The target was a RidA family protein from Enterococcaceae.

Target sequence: MGVNNLPYERYRAAGNLIFVSGQLPIDPETGEICSENISEQTNQIMHNISEVLDELNLTMDDVVKTTCFLTDIKDFELFNQAYSKHFGKRFPARSAYQVAALLKGALVEIEWVLSTK

Starting minibinder sequence: DDENVVEVVRLAARVPREEFQDFLRAVRRAARARAEELGAHSFFADPDSSPSGDPDKLDVVVKITFRN

Folding the sequences together gives this model.
């Protein structure tokens, strides 16, 4: 299902994999980036993906890959600290690297691949 | 925005690593029910986990903020 007639879906299934659109640190109440702080932005993304996971009756244990886009690689350690607190049993495979810019001036965006098995 | 906050709750637990995600899901479910009781528009659950000294367990604090 497209998001408000925009040209992308929140997620698409392909066999037992589910590809989720990149998650920005948007506060769903305001529609804006939640703060200018990298740790708070990371936590907001984790909250936003948890809503998708709940809809799909999945958890972070079902995440098999993350791709983490940062606008400043110097934020990596603070990003990583906030990110890691949301996983308990095992971590997904991960790529992380710097990009020139993200939409709405976000400092971080995370792309997610889930598995139903 | 602090002006819209109606309640903040902190939960602390020592949780087996294998059960961490089920625990967080249960917390979110309870928070959803509490939001309804409060008439809150939304809630935000922010977990903070750390090693417990037992490699099979985590010390978890979840800060839950309820907003209008």
């Amino acid at each position: 299902m497209g998001v408000n007639n925009l040209p992308y879906e929140r997620y698409r299934a392909a066999g037992n994999l589910i590809f989720v659109s990149g998650q920005l640190p948007i506060d769903p109440e305001t529609g804006e980036i939640c703060s200018e702080n990298i740790s708070e932005q990371t936590n907001q993304i984790m909250h936003n993906i948890s809503e998708v996971l709940d809809e799909l009756n999945l958890t972070m244990d079902d995440v098999v890959k993350t791709t983490c886009f940062l606008t400043d690689i110097k934020d990596f350690e603070l990003f990583n600290q906030a990110y890691s607190k949301h996983f308990g049993k095992r971590f997904p495979a991960r790529s992380a690297y710097q990009v020139a810019a993200l939409l709405k001036g976000a400092l971080v965006e995370i792309e997610w691949v889930l598995s139903t098995k | 925005d602090d002006e819209n906050v109606v309640e903040v709750v902190r939960l602390a637990a020592r949780v087996p690593r294998e059960e961490f995600q089920d625990f967080l899901r249960a917390v979110r479910r309870a928070a959803r029910a509490r939001a309804e009781e409060l008439g809150a528009h939304s809630f935000f659950a922010d977990p903070d986990s750390s090693p417990s000294g037992d490699p099979d367990k985590l010390d978890v604090v979840v800060k839950i903020t309820f907003r209008n």

All structures and effects on binding described here were predicted by computer, not measured in a laboratory.

## Round 1: Positions 20 and 21

The binder's first helix received tryptophan in place of Phe20, which had rested on the target's His86, Phe87 and Gly88, and asparagine in place of Gln21, which had touched target residues 59–61 and hydrogen-bonded to the His86 backbone. Predicted affinity fell sharply, and the starting design remained the working design. No reliable complex emerged, though the larger ring may have been hard to accommodate.

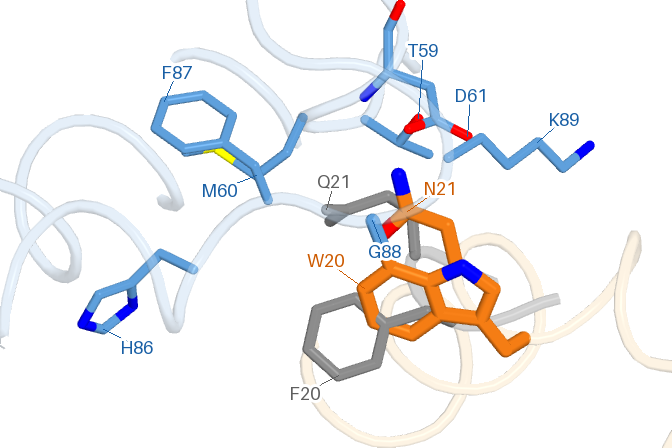
Trp20 and Asn21 near target residues 59–61 and 86–89, with old side chains gray, new ones orange and the target blue. The close-ups each come from a single predicted structure, whose polar contacts are dashed; the text counts only contacts that most of the models share.

## Round 2: Positions 21 and 44

Glycine went in place of Gln21, and leucine in place of Phe44, a second-strand residue lying against the target's Asn43, Gln44 and His47. The modelled interaction got much stronger, and both mutations were kept. Leu44 retained those partners, while the Gly21 backbone hydrogen-bonded to the target's Asp61. The binder's Arg29 took over from Arg28 in pairing with target Asp54, suggesting that the smaller residues let the binder settle differently.

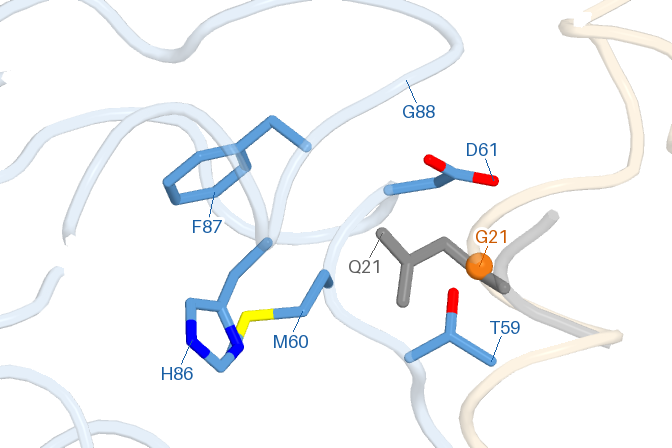
Glycine in place of Gln21, near target Asp61 and His86.

## Round 3: Positions 28 and 58

Lysine was tried in place of Arg28, which touched the target's Ser50, with phenylalanine in place of third-strand Leu58, which grazed its Gly88. The pair was predicted to be deleterious and was dropped. Lys28 still met Ser50 and Phe58 leaned on Gly88, so the contacts offered no clear explanation.

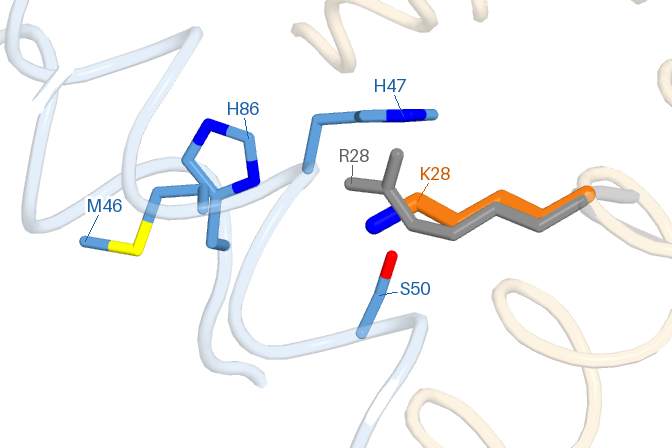
Lysine in place of Arg28, near target His47 and Ser50.

## Round 4: Positions 20 and 41

This round put tyrosine in place of Phe20, on target residues 86–88, and lysine in place of His41, beside the target's Glu29. Predicted affinity rose, and both entered the working design. Tyr20 preserved the ring's packing and added a hydrogen bond to the target's Lys85 backbone, a plausible source of the gain. Lys41 stayed against Glu29, and the binder's Asp48 formed a salt bridge with Lys85.

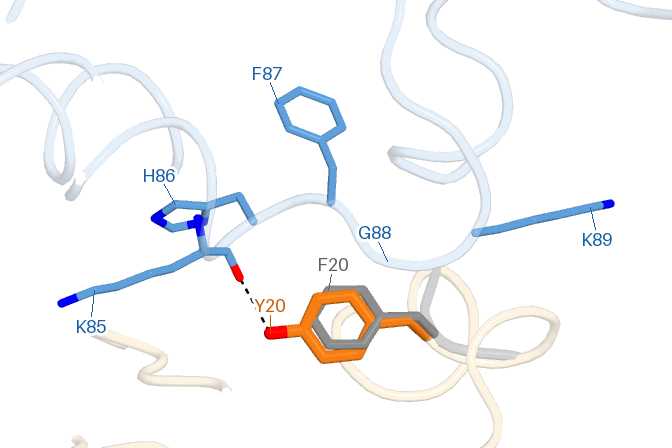
Tyrosine in place of Phe20, beside target residues 85–89.

## Round 5: Positions 45 and 46

Methionine in place of Ala45, whose backbone hydrogen-bonded to the target's Asn43, accompanied glutamine in place of Asp46, which touched the same residue. Together they were predicted to be neutral and were not retained. Gln46 still touched Asn43, but Met45 only brushed it and target His86, so the extra length apparently added little.

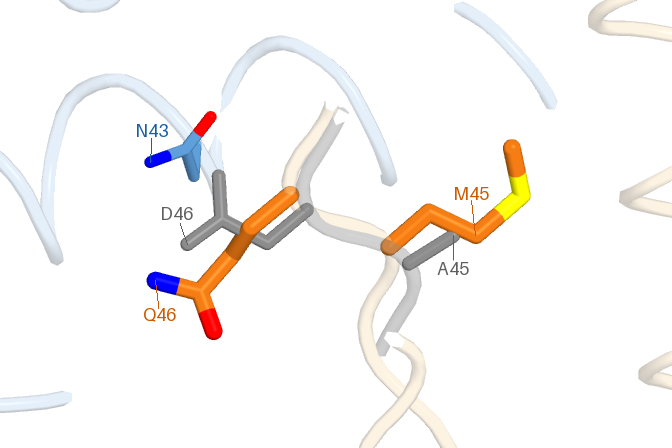
Met45 and Gln46 in place of alanine and aspartate, near target Asn43.

## Round 6: Positions 44 and 47

The strand took methionine in place of Leu44, which contacted the target's Gln44 and His47, and valine in place of Pro47, which contacted its His86. The result was a predicted gain, and both were carried forward. Met44 kept the same neighbours, while Val47 reached Lys85 as well as His86. New hydrogen bonds joined the binder's Arg29 and Asp46 to target Asn57 and Asn43, respectively. Flexible methionine and strand-favoring valine may each have improved the fit.

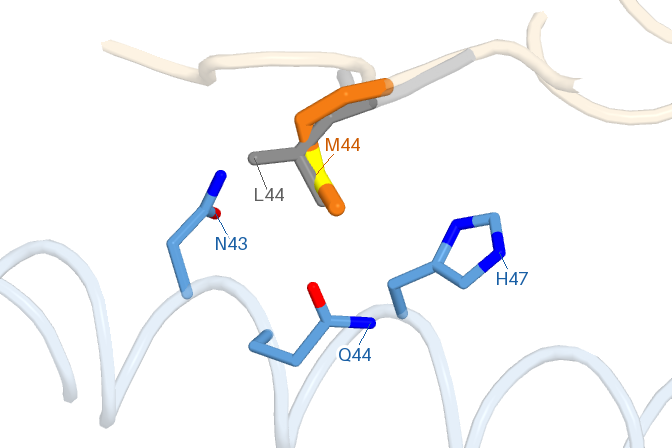
Methionine in place of Leu44, near target Asn43, Gln44 and His47.

## Round 7: Positions 20 and 29

Phenylalanine in place of Tyr20, the partner of the target's Lys85 backbone, was combined with lysine in place of Arg29, which engaged its Asp54 and Asn57. The modelled interaction got much weaker, and neither was kept. Phe20 still packed but lacked the hydrogen bond, and Lys29 found no stable partner. Positive charge alone seemed unable to replace arginine's reach and multiple hydrogen-bond donors.

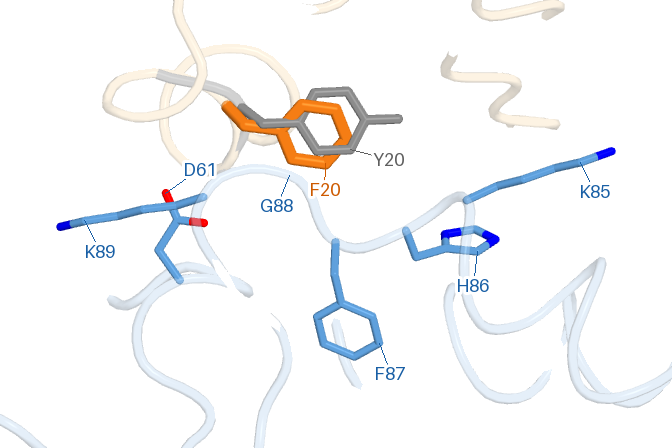
Phenylalanine in place of Tyr20, beside target residues 85–89.

## Round 8: Positions 28 and 49

Isoleucine went in place of Arg28, now hydrogen-bonded to the target's His47 and Ser50, and threonine in place of Ser49, whose backbone bonded to its Lys85. A large predicted loss ruled out the pair. The binder could not be placed with confidence, perhaps because isoleucine could not supply arginine's hydrogen bonds.

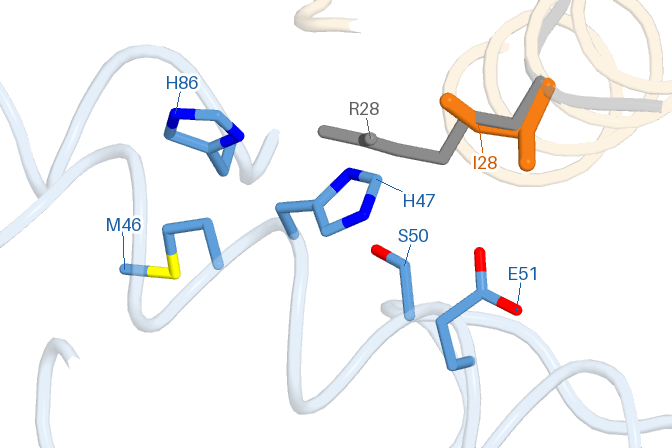
Isoleucine in place of Arg28, overlaid on the earlier pose near target His47 and Ser50.

## Round 9: Positions 17 and 47

The mutations were phenylalanine in place of Arg17, a loop residue hydrogen-bonded to the target's backbone at Gly88 and Lys89, and glutamate in place of Val47, which lay on its Lys85 and His86. Predicted affinity dropped steeply, and both were discarded. With no dependable pose, the cause stayed uncertain, though a charge may have suited valine's packing site poorly.

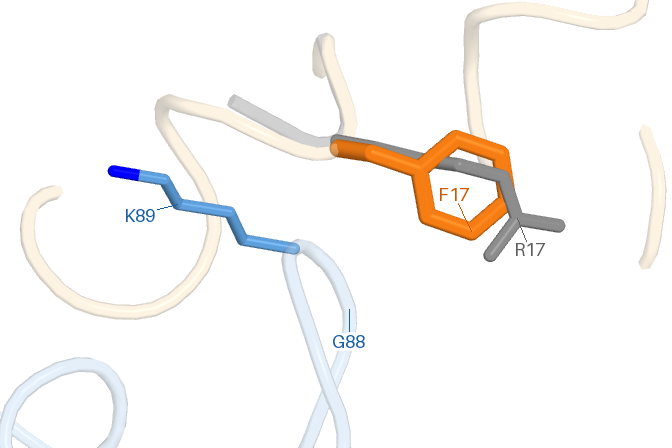
Phenylalanine in place of Arg17, overlaid on the earlier pose near target Gly88 and Lys89.

## Round 10: Positions 17 and 45

Phenylalanine in place of Arg17 was next paired with glutamate in place of Ala45, the backbone partner of target Asn43. This was predicted to be strongly deleterious, leaving the working design unchanged. Glu45 kept that bond and added one to the target's His47. Phe17 lay against Gly88 and Lys89 without hydrogen bonding, suggesting that this target loop needed more than packing.

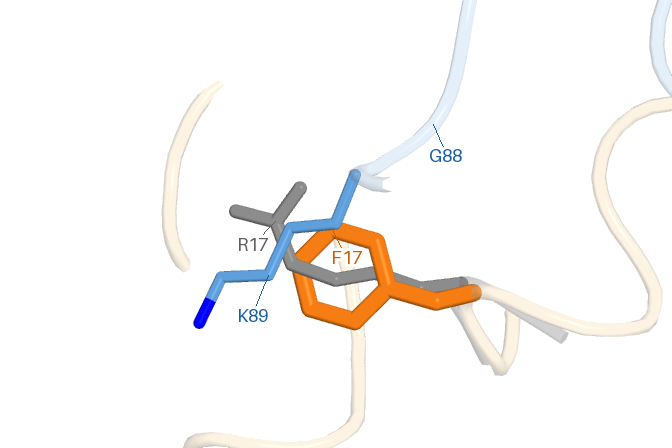
Phenylalanine in place of Arg17, beside target Gly88 and Lys89.

## Round 11: Positions 24 and 32

The helix received tyrosine in place of Leu24, which touched the target's His86, and leucine in place of Arg32, which formed salt bridges with its Glu51 and Asp54. The predicted loss was large, and the variant was set aside. Leu32 made no lasting contact, and Tyr24 merely skimmed target Ser50. Leaving the acidic pair without Arg32 probably contributed.

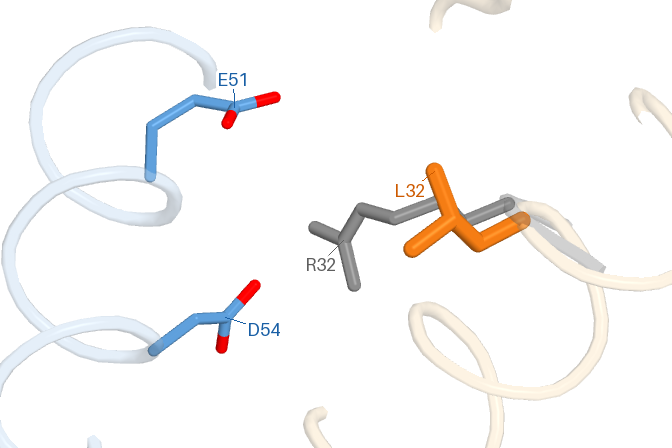
Leucine in place of Arg32, near target Glu51 and Asp54.

## Round 12: Positions 18 and 29

Arginine was introduced in place of Glu18, a loop residue salt-bridged to the target's Lys89, with tyrosine in place of Arg29, the partner of its Asp54 and Asn57. The modelled interaction weakened, so neither stayed. Arg18 hardly reached the target, and Tyr29 only rested on Asp54. Both positions had lost a complementary charge, the likely reason.

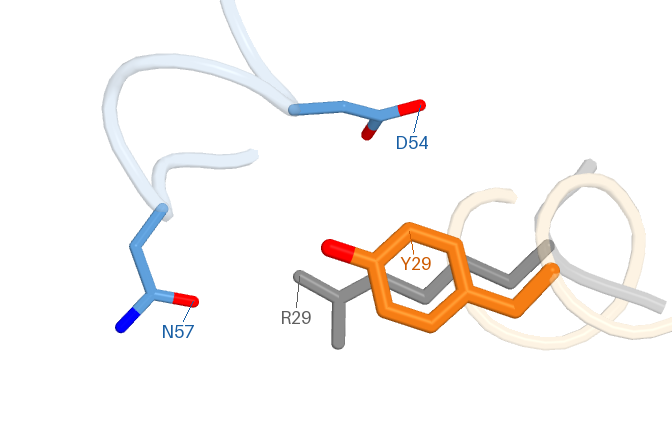
Tyrosine in place of Arg29, near target Asp54 and Asn57.

## Round 13: Positions 32 and 43

Glutamine in place of Arg32, which bridged the target's Glu51 and Asp54, came with tyrosine in place of Phe43, which lay on its His47. Predicted affinity fell, and the pair was dropped. Tyr43 preserved the ring contact, but Gln32 only grazed Asp54. A neutral amide was apparently a poor substitute opposite two carboxylates.

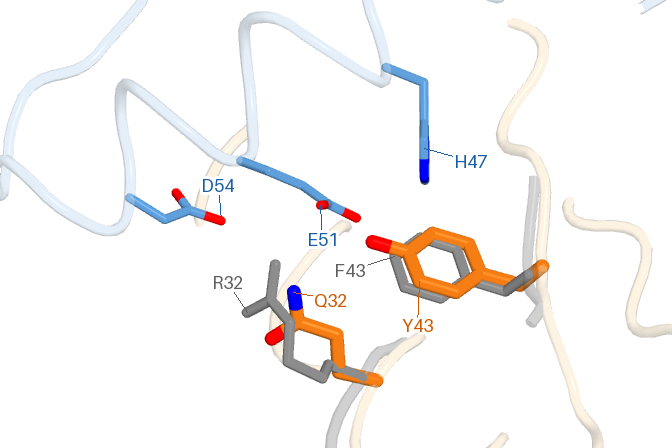
Gln32 and Tyr43 in place of arginine and phenylalanine, near target His47, Glu51 and Asp54.

## Round 14: Positions 17 and 44

Glycine went in place of Arg17, at the target's Gly88 and Lys89, and tyrosine in place of Met44, on its Gln44 and His47. The modelled interaction became far weaker, and both were rejected. Tyr44 added a hydrogen bond to target Asn43, while Gly17 held only the backbone bond to Lys89. Losing the Gly88 contact may have outweighed the addition, or the ring may have fitted less well.

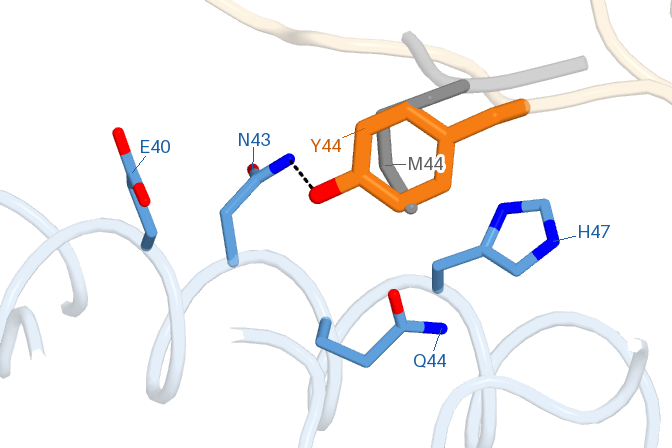
Tyrosine in place of Met44, near target Asn43, Gln44 and His47.

## Round 15: Positions 25 and 28

Lysine in place of Arg25, which hydrogen-bonded to the target's Asn57 and touched Thr59, was joined by proline in place of Arg28, the partner of its His47 and Ser50. A large predicted loss followed, and the working design stood. No trustworthy pose was obtained; proline probably disturbed the helix besides removing hydrogen bonds.

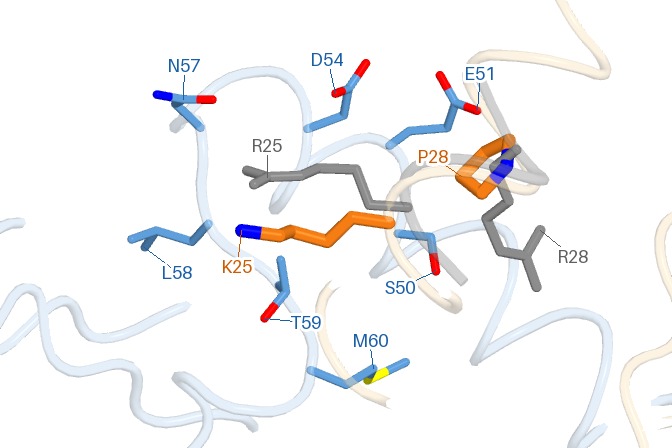
Lys25 and Pro28 in place of arginines, overlaid on the earlier pose near target Ser50, Asp54 and Asn57.

## Round 16: Positions 48 and 49

The strand took asparagine in place of Asp48 and isoleucine in place of Ser49, which held the target's Lys85 by a salt bridge and a backbone hydrogen bond, respectively. The change was predicted to be deleterious and was not adopted. Asn48 offered a neutral hydrogen bond and Ile49 only packing, probably a looser hold on the lysine.

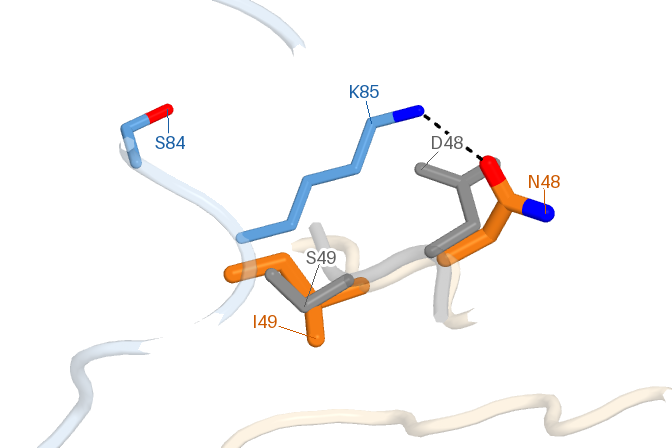
Asn48 and Ile49 in place of aspartate and serine, near target Ser84 and Lys85.

## Round 17: Positions 20 and 42

Phenylalanine in place of Tyr20, bonded to the target's Lys85 backbone, was tested with glycine in place of Ser42, which touched its Glu29. Predicted affinity declined, and neither was kept. Gly42 lost contact, and Phe20 again packed without the hydrogen bond. Together with rounds 4 and 7, this pointed to a useful hydroxyl, although it was never changed alone.

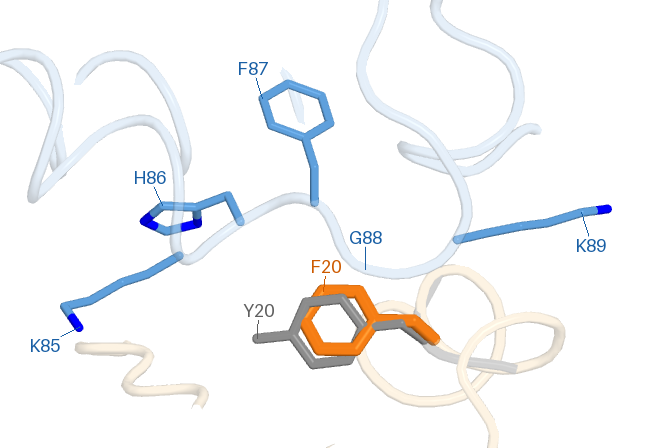
Phenylalanine in place of Tyr20, near target Lys85, His86 and Gly88.

## Round 18: Positions 25 and 48

Leucine went in place of Arg25, hydrogen-bonded to the target's Asn57, and histidine in place of Asp48, salt-bridged to its Lys85. The modelled interaction got weaker, and both were discarded. Leu25 lay against target Asp54 and Thr59, while His48 scarcely met Lys85. Nonpolar contact apparently did not repay the lost polar bonds.

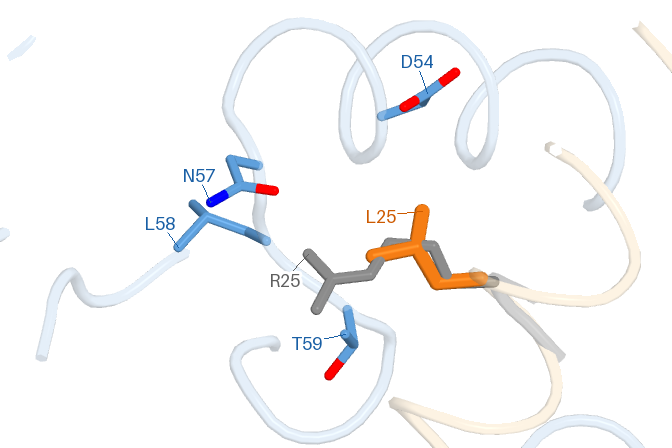
Leucine in place of Arg25, near target Asp54, Asn57 and Thr59.

## What the predictions favored

The best design came from round 6. It carried Tyr20, Gly21, Lys41, Met44 and Val47, and had a confidently modelled interface and much higher predicted affinity than the start.

Final sequence: DDENVVEVVRLAARVPREEYGDFLRAVRRAARARAEELGAKSFMADVDSSPSGDPDKLDVVVKITFRN

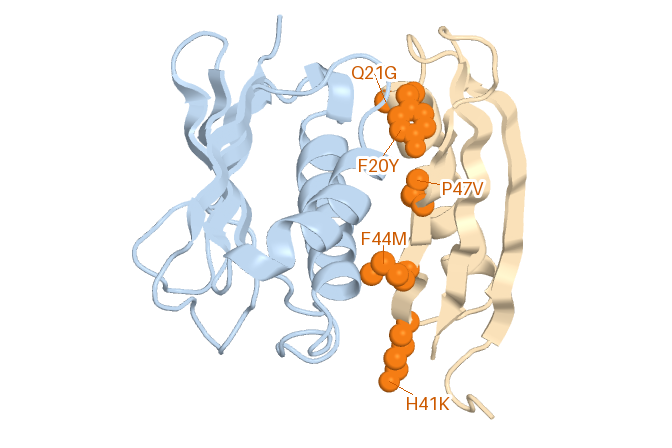
The final complex, with the target pale blue, the binder pale orange and side chains that differ from the start as orange spheres.

Mutations always came in pairs, so preferences at single positions remained inferences. The predictions favored arginine at binder positions 25, 28, 29 and 32, facing the target's polar, acidic stretch from His47 to Asn57. For target residues 85–89, they favored the binder's Arg17 and Tyr20 as hydrogen-bond donors, Glu18 and Asp48 opposite the lysines, and Leu24 and Val47 against His86.

Elsewhere on the binder, the preference was for glycine at 21, close to target Asp61, and a flexible, nonaromatic side chain at 44, beside target Gln44 and His47. The predictions argued against replacing the interface arginines, even with lysine, putting proline in the helix, or trading salt bridges and hydrogen bonds for packing alone.